The target was a helix-turn-helix DNA binding domain protein from unclassified Zierdtviridae.

Target sequence: MATTAALDARMADLTATADKYGWTVTRMGRMLLCERDGDHIGIDVSASTGTVTTATRERAGSGGYRTALTRCERDDVTGKPVPKLDTVRGWLAERR

Starting nanobody, numbered sequentially along the chain: QVQLQESGGGLVQSGGSLRLSCAASRNLSIFQFVGWYRQAPGNQRELVASITKDGTINYVDSVKGRFTISRDIAENTVYLQMNSLNPEDTAVYYCKGVDLSNLQIRFYWGKGTQVTVSS

Predicted complex (target, then binder):
Amino acid sequence: MATTAALDARMADLTATADKYGWTVTRMGRMLLCERDGDHIGIDVSASTGTVTTATRERAGSGGYRTALTRCERDDVTGKPVPKLDTVRGWLAERR
Amino acid sequence: QVQLQESGGGLVQSGGSLRLSCAASRNLSIFQFVGWYRQAPGNQRELVASITKDGTINYVDSVKGRFTISRDIAENTVYLQMNSLNPEDTAVYYCKGVDLSNLQIRFYWGKGTQVTVSS
């Protein structure tokens, strides 16, 4: 799959964030798998725009529990969608 | 729904070899990532080796040169060839698949296969 500058920039940004907080990162084209202490986060990024399209988290100790990122998160004040990128950054930055 | 089933575990002497298989119940090519993980008693499950859909392979340092991951799309199976085994490799080995379908990322785990390496 051909990559774009926007995709590559997003992937570098997410990888740097994951590395900062101690995650092991595997890149799979437009996807990242981040792993830390048995926690797993999968992130999919649009090849054309560099936006996060979906993400899924599986927490350690839950026996396979998953939290899928929904499409309909909204800011309580503005009513506008919260960017999935901010949600993923929050997951990566959680204390161990 | 996709199921993963590991096989090939067992008891082997130090220095020996085993080949693990991870058979997918449906088309293996749906997975963006397939990884072998292991869990020794008292430890968390840790990555051992992985292969991505585009064929990129990664190993953790402790198994490099001894373990080889491979896949056979026609057989819907991912393999882990384990050579020069030592007692520290004793663990339950799990296969994990990562799938992206209908704009959702899904994780699939097998039930595991025991590998025991005697000294």
């Amino acid at each position: 799959m051909a990559t774009t500058a926007a995709l590559d920039a997003r992937m570098a940004d997410l990888t740097a964030t994951a590395d900062k907080y101690g995650w092991t990162v595997t890149r799979m084209g437009r996807m990242l798998l981040c792993e830390r202490d048995g926690d797993h986060i999968g992130i999919d990024v649009s090849a054309s725009t560099g936006t996060v399209t979906t993400a899924t988290r599986e927490r350690a100790g839950s026996g396979g529990y998953r939290t899928a990122l929904t499409r309909c998160e909204r800011d309580d004040v503005t009513g506008k969608p919260v960017p999935k990128l901010d949600t993923v950054r929050g997951w990566l930055a959680e204390r161990r | 729904q996709v199921q993963l089933q590991e096989s090939g575990g067992g008891l082997v002497q130090s220095g020996g070899s085993l080949r693990l298989s991870c058979a997918a119940s449906r088309n293996l090519s749906i997975f963006q990532f397939v990884g072998w993980y292991r869990q020794a008693p008292g430890n968390q499950r840790e990555l051992v080796a992985s292969i991505t859909k585009d064929g990129t392979i990664n190993y953790v340092d402790s198994v490099k040169g001894r373990f080889t991951i491979s896949r056979d799309i026609a057989e819907n199976t991912v393999y882990l060839q384990m050579n020069s085994l030592n007692p520290e490799d004793t663990a339950v080995y799990y296969c994990k698949g990562v799938d992206l379908s209908n704009l959702q990322i899904r994780f699939y785990w097998g039930k595991g296969t025991q590998v025991t390496v005697s000294s």

All structures and binding changes here were computed predictions, not lab measurements.

## Trial 1: N58K

The binder's Asn58, in CDR2, had no lasting contact with the target. Swapping it for lysine was predicted to enhance affinity, and this design became the current lead. Lys58 hydrogen-bonded to the target's Thr26, probably because the longer side chain could reach that strand.

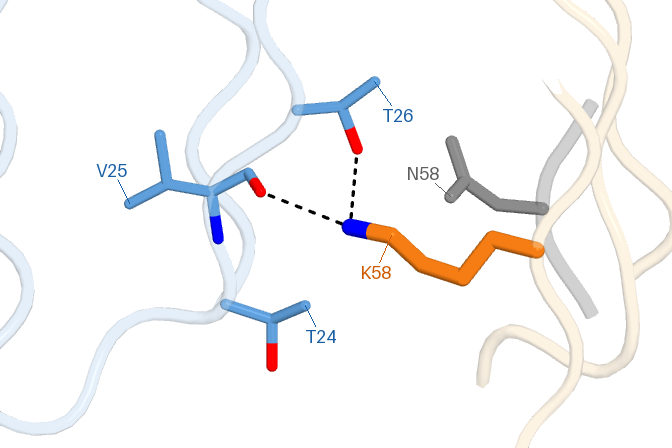
N58K near the target's Thr24, Val25 and Thr26, with the old side chain gray, the new one orange and target residues blue. The close-ups each come from a single predicted structure, whose polar contacts are dashed; some don't hold up in repeat predictions, and the text doesn't count them.

## Trial 2: K58L

Leucine replaced the new Lys58, which had bonded to the target's Thr26. Predicted affinity was lower, so lysine stayed. Leu58 made no consistent contact, and a side chain with no polar group may have been a poor match for the nearby hydroxyl.

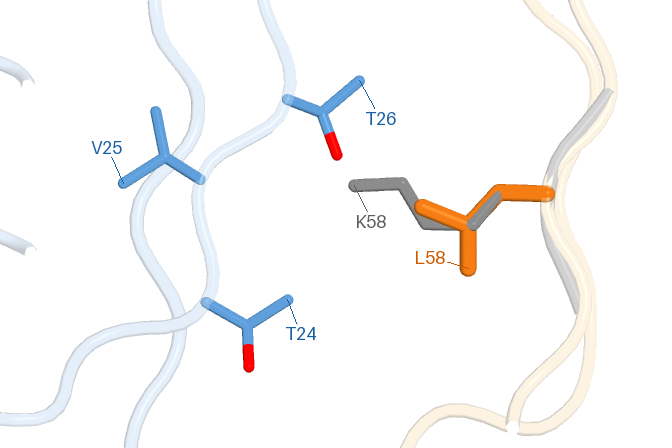
K58L beside the target's Thr24, Val25 and Thr26.

## Trial 3: F33Y and V98I

Phe33 in CDR1 had rested against the target's Thr26, Met28 and Leu33, while Val98 in CDR3 only grazed Met31 and Leu33. The double swap was predicted to bind better and became the current lead. Tyr33 kept the same partners, and Ile98 settled against the target's Leu33, which the binder's Phe107 no longer touched. Isoleucine's extra carbon may have filled this hydrophobic patch better, but neither swap was tested alone.

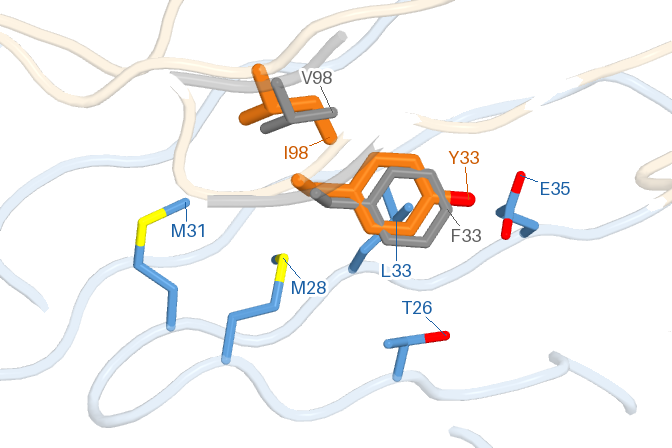
F33Y and V98I with the target's Thr26, Met28, Met31 and Leu33.

## Trial 4: Q32G and I98T

Gln32 in CDR1 had lain against the target's Met31, and Ile98 against Leu33. Together, the swaps were expected to reduce affinity sharply and were dropped. The complex could not be modelled with confidence. Both swaps removed bulk from the hydrophobic patch, so either could have been responsible.

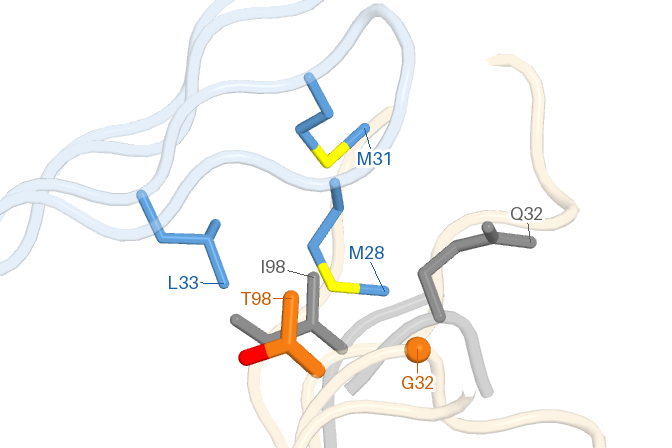
Q32G and I98T near the target's Met28, Met31 and Leu33.

## Trial 5: K96R and F107V

In CDR3, Lys96 had touched and hydrogen-bonded to the target's His40. Phe107 had covered His40, Gly42, Thr56 and Glu58, with a backbone hydrogen bond to Arg66. This variant was predicted to bind far worse and was discarded.

The binder adopted a different pose, in which Arg96 bonded to the target's Thr26 and formed a salt bridge with Glu35, while Val107 only brushed Leu33, Glu35 and His40. Losing the broad ring plausibly unseated the loop, though arginine may have contributed.

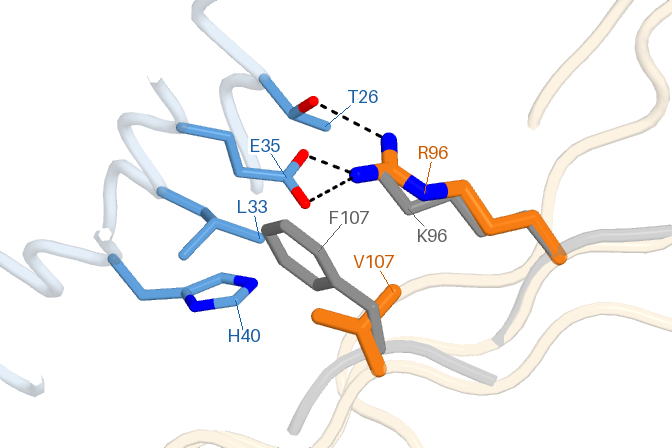
K96R and F107V near the target's Thr26, Leu33, Glu35 and His40, with the old binder laid onto the new pose.

## Trial 6: Q32K

Lysine alone replaced Gln32, which had touched the target's Met31. Predicted affinity was much lower, and glutamine was kept. Lys32 still met Met31 and also reached Met28, so the contacts did not explain the drop. Placing a charge against these nonpolar side chains may have been costly.

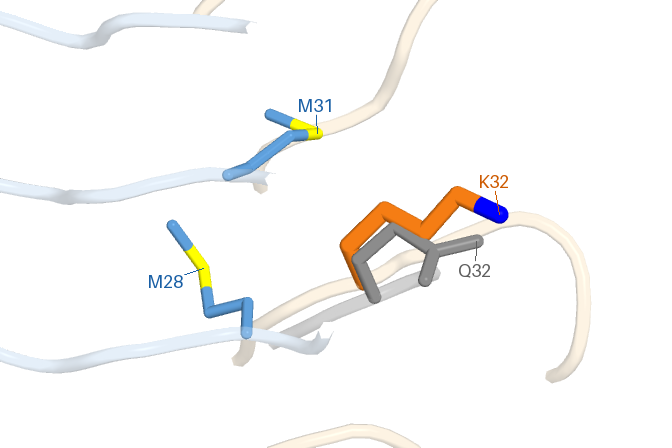
Q32K beside the target's Met28 and Met31.

## Trial 7: L103G

Leu103 in CDR3 had used its backbone to hydrogen-bond with the target's Thr54 and Arg71. With glycine there, predicted affinity was about the same, and the current lead stood. Gly103 was only faintly in contact with Thr54, and the binder's Thr52 lost touch with the target's Met28. Neither the leucine side chain nor those bonds appeared essential.

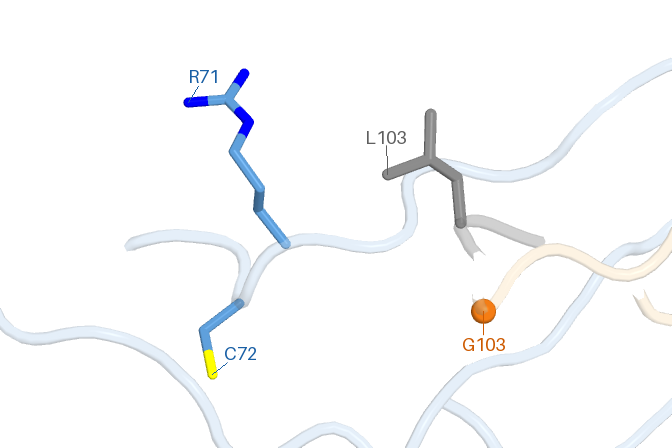
L103G near the target's Arg71 and Cys72.

## Trial 8: L103T and F107K

These swaps replaced Leu103, backbone-bonded to the target's Thr54 and Arg71, and Phe107, which lay across His40, Gly42, Thr56 and Glu58. The pair was expected to reduce affinity greatly and was not kept. No reliable binding arrangement emerged. Since position 103 had tolerated glycine, exchanging the flat ring for a flexible, charged chain was the likelier cause.

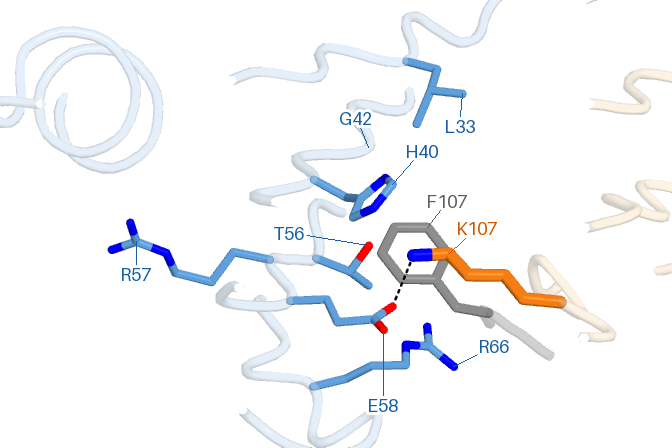
F107K among the target's His40, Gly42, Thr56, Glu58 and Arg66.

## Trial 9: K58T

In the current lead, Lys58 hydrogen-bonded to the target's Thr26 and the backbone of Val25. Threonine left predicted affinity essentially unchanged, so lysine remained. Thr58 had no persistent partner, while the framework's Gln44 gained a bond to the backbone of the target's Asp37. Lysine's bonds therefore seemed dispensable, and the contacts did not clearly explain why threonine matched it when asparagine and leucine had not.

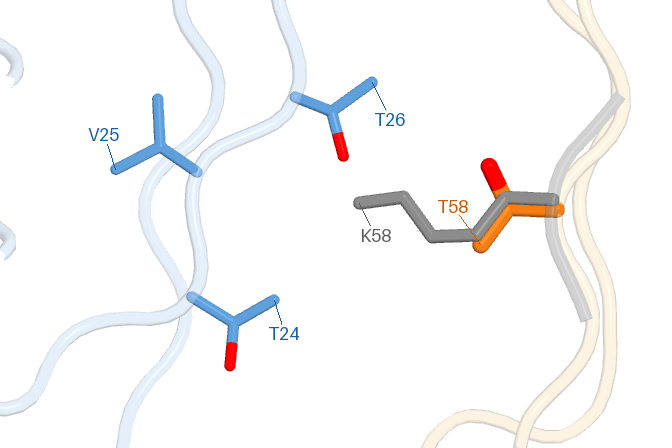
K58T beside the target's Thr24, Val25 and Thr26.

## Trial 10: T52I and D99I

Thr52 in CDR2 had touched the target's Met28, whereas Asp99 in CDR3 had no regular partner. Predicted affinity was higher with the two isoleucines, and this design took over as the current lead. Ile52 still met Met28, and Ile99 remained free of the target. A more hydrophobic side chain may have suited the methionine, or removing Asp99's charge may have helped indirectly. The two effects could not be separated.

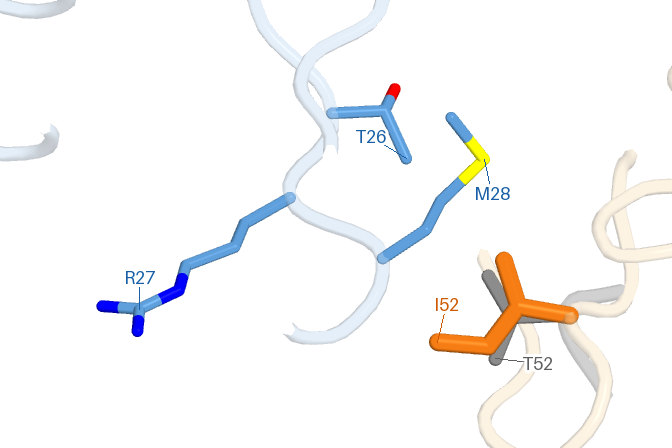
T52I near the target's Thr26, Arg27 and Met28.

## Trial 11: L100Y and F107P

Leu100 in CDR3 had sat against the target's Met31 and Asp44, and Phe107 against His40, Gly42, Thr56 and Glu58. The resulting design was predicted to bind much worse and was set aside.

Tyr100 kept both partners and added a hydrogen bond to Asp44, but Pro107 retained only His40 and lost the backbone bond to Arg66. The binder's Lys58 and Lys96 lost their bonds to Thr26 and His40, and its Arg106 came close to the like-charged Arg66. Proline, lacking both an aromatic ring and a backbone NH, was the more probable culprit.

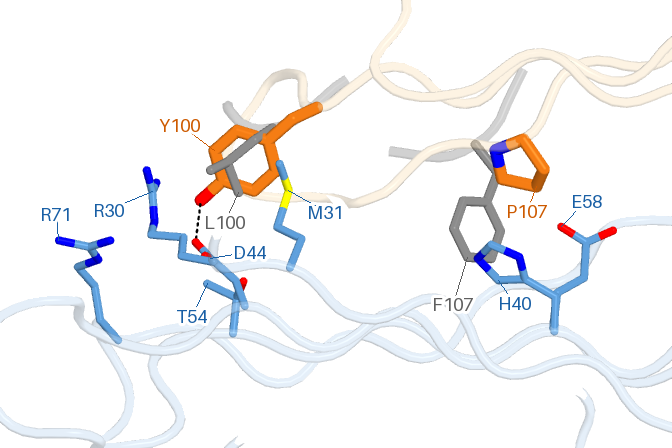
L100Y and F107P with the target's Met31, His40, Asp44 and Glu58.

## Trial 12: K96H and L103N

Lys96 had bonded to the target's His40, while Leu103 had touched Cys72 and made backbone bonds to Thr54 and Arg71. The swaps had little effect on predicted affinity and were not carried forward. His96 only skimmed His40, and Asn103 kept just the Thr54 bond. The binder's Ser101 and Asn102 also released Arg71, while Ile105 gained contact with Thr56. The bonds to His40 and Arg71 thus appeared replaceable.

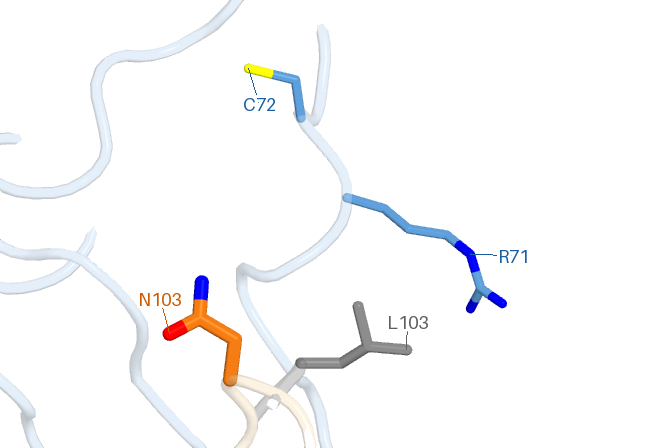
L103N near the target's Arg71 and Cys72.

## Trial 13: I105Q and Y108R

Ile105 in CDR3 had nestled among the target's Met31, Gly42, Ile43, Asp44 and Thr54, with a backbone bond to Thr56. Tyr108 had lightly touched Arg66. Predicted affinity was far lower after these swaps, and the current lead held.

Gln105 kept the Thr56 bond and added others to Asp44 and the backbones of the target's Leu32 and Ile43, but lost most of the close packing. Arg108 sat near the target's positive Arg66. Burying a polar group, charge repulsion or both may have outweighed the new bonds.

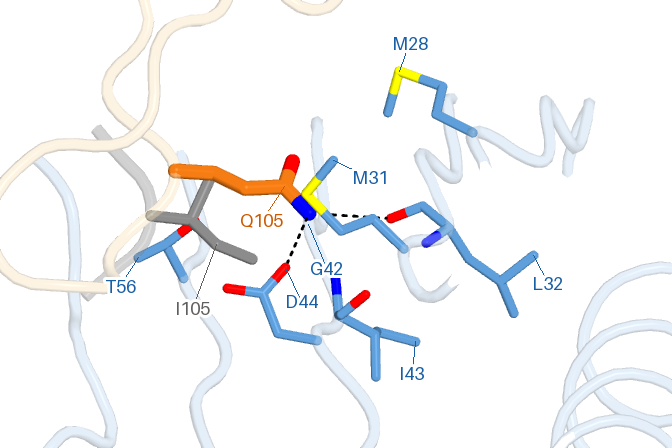
I105Q among the target's Met31, Leu32, Gly42, Ile43, Asp44 and Thr56.

## Trial 14: F107W and Y108L

Phe107 had spanned the target's His40, Gly42, Thr56 and Glu58, and Tyr108 had grazed Arg66. This combination was expected to reduce affinity and was dropped.

Trp107 extended to Ile41, Arg57 and Arg66 and hydrogen-bonded to Glu58, but left Gly42. Leu108 had no stable contact, and the binder's Leu103 lost the target's Arg71 and Cys72. The larger ring may have displaced the loop, although the loss of Tyr108 could also have mattered.

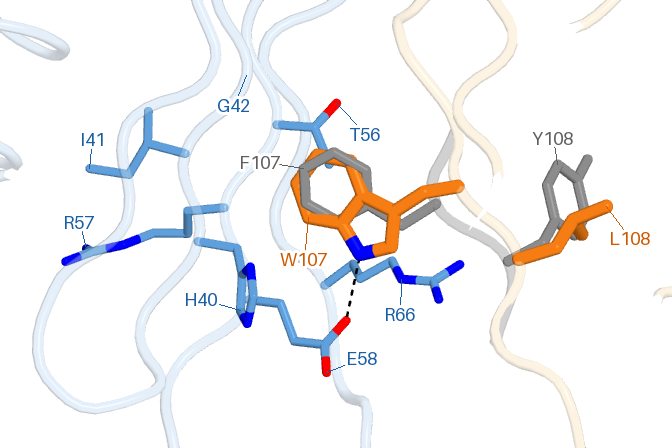
F107W and Y108L with the target's His40, Ile41, Thr56, Glu58 and Arg66.

## Trial 15: F107N

Asparagine alone replaced the Phe107 ring that covered the target's His40, Gly42, Thr56 and Glu58. The design was predicted to bind far worse, and phenylalanine stayed. Asn107 made only glancing contact with Thr56, Glu58 and Arg66, and binder residues 101 to 103 lost their backbone bonds to Arg71. This single swap suggested that the ring anchored CDR3, probably by filling the space over the target's Gly42, which has no side chain.

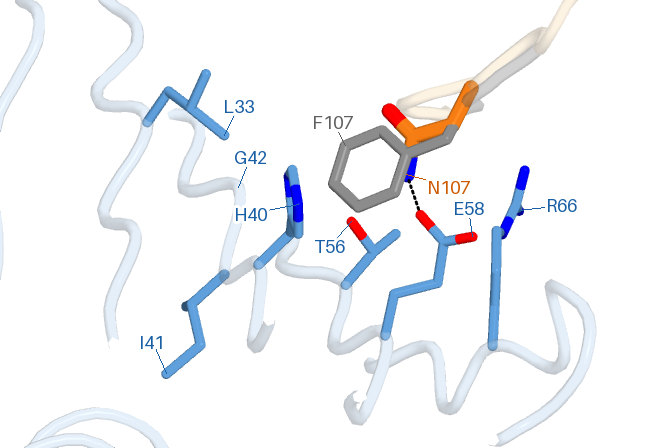
F107N among the target's His40, Gly42, Thr56, Glu58 and Arg66.

## Trial 16: L100I and F107N

The same Phe107 swap was paired with isoleucine at Leu100, which had touched the target's Met31 and Asp44. Predicted affinity was again much lower, and neither swap was kept. The modelled complex was too uncertain to interpret. F107N alone could account for the drop, leaving the effect of L100I unknown.

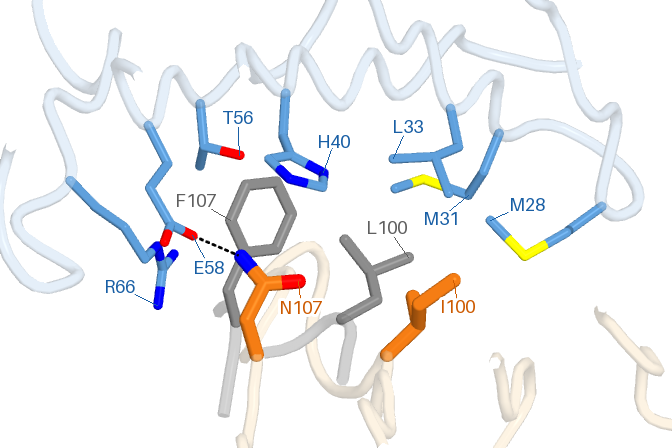
L100I and F107N near the target's Met31, His40, Thr56 and Glu58.

## Final design and target preferences

The best design came from trial 10 and carried F33Y, T52I, N58K, V98I and D99I. It had a confidently modelled interface and was predicted to bind far better than the starting nanobody.

Final sequence: QVQLQESGGGLVQSGGSLRLSCAASRNLSIFQYVGWYRQAPGNQRELVASIIKDGTIKYVDSVKGRFTISRDIAENTVYLQMNSLNPEDTAVYYCKGIILSNLQIRFYWGKGTQVTVSS

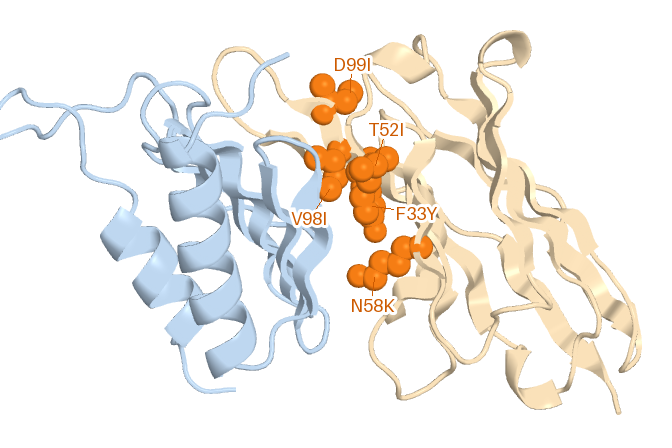
The final complex, with the target pale blue, the binder pale orange and side chains that differ from the start as orange spheres.

The predictions favored CDR3 lying across the target's strands, with Phe107 over His40, Gly42, Thr56 and Glu58 and, less certainly, hydrophobic Ile105 between Met31 and Thr54. They also favored covering the target's Met28, Met31 and Leu33 with uncharged, mostly hydrophobic side chains: Gln32, Tyr33, Ile52, Ile98 and Leu100. The framework's Tyr37 and Trp109 bonded to the target's Glu35 and Glu58 but were never varied.

Binder position 58 accepted lysine or threonine, and position 103 tolerated glycine, or asparagine alongside His96. The predictions argued against lysine at 32, leucine at 58 and, most consistently, replacing Phe107. They also cautioned against combining polar Gln105 with Arg108 near the target's Arg66. Extra hydrogen bonds did not rescue designs that had lost their nonpolar fit.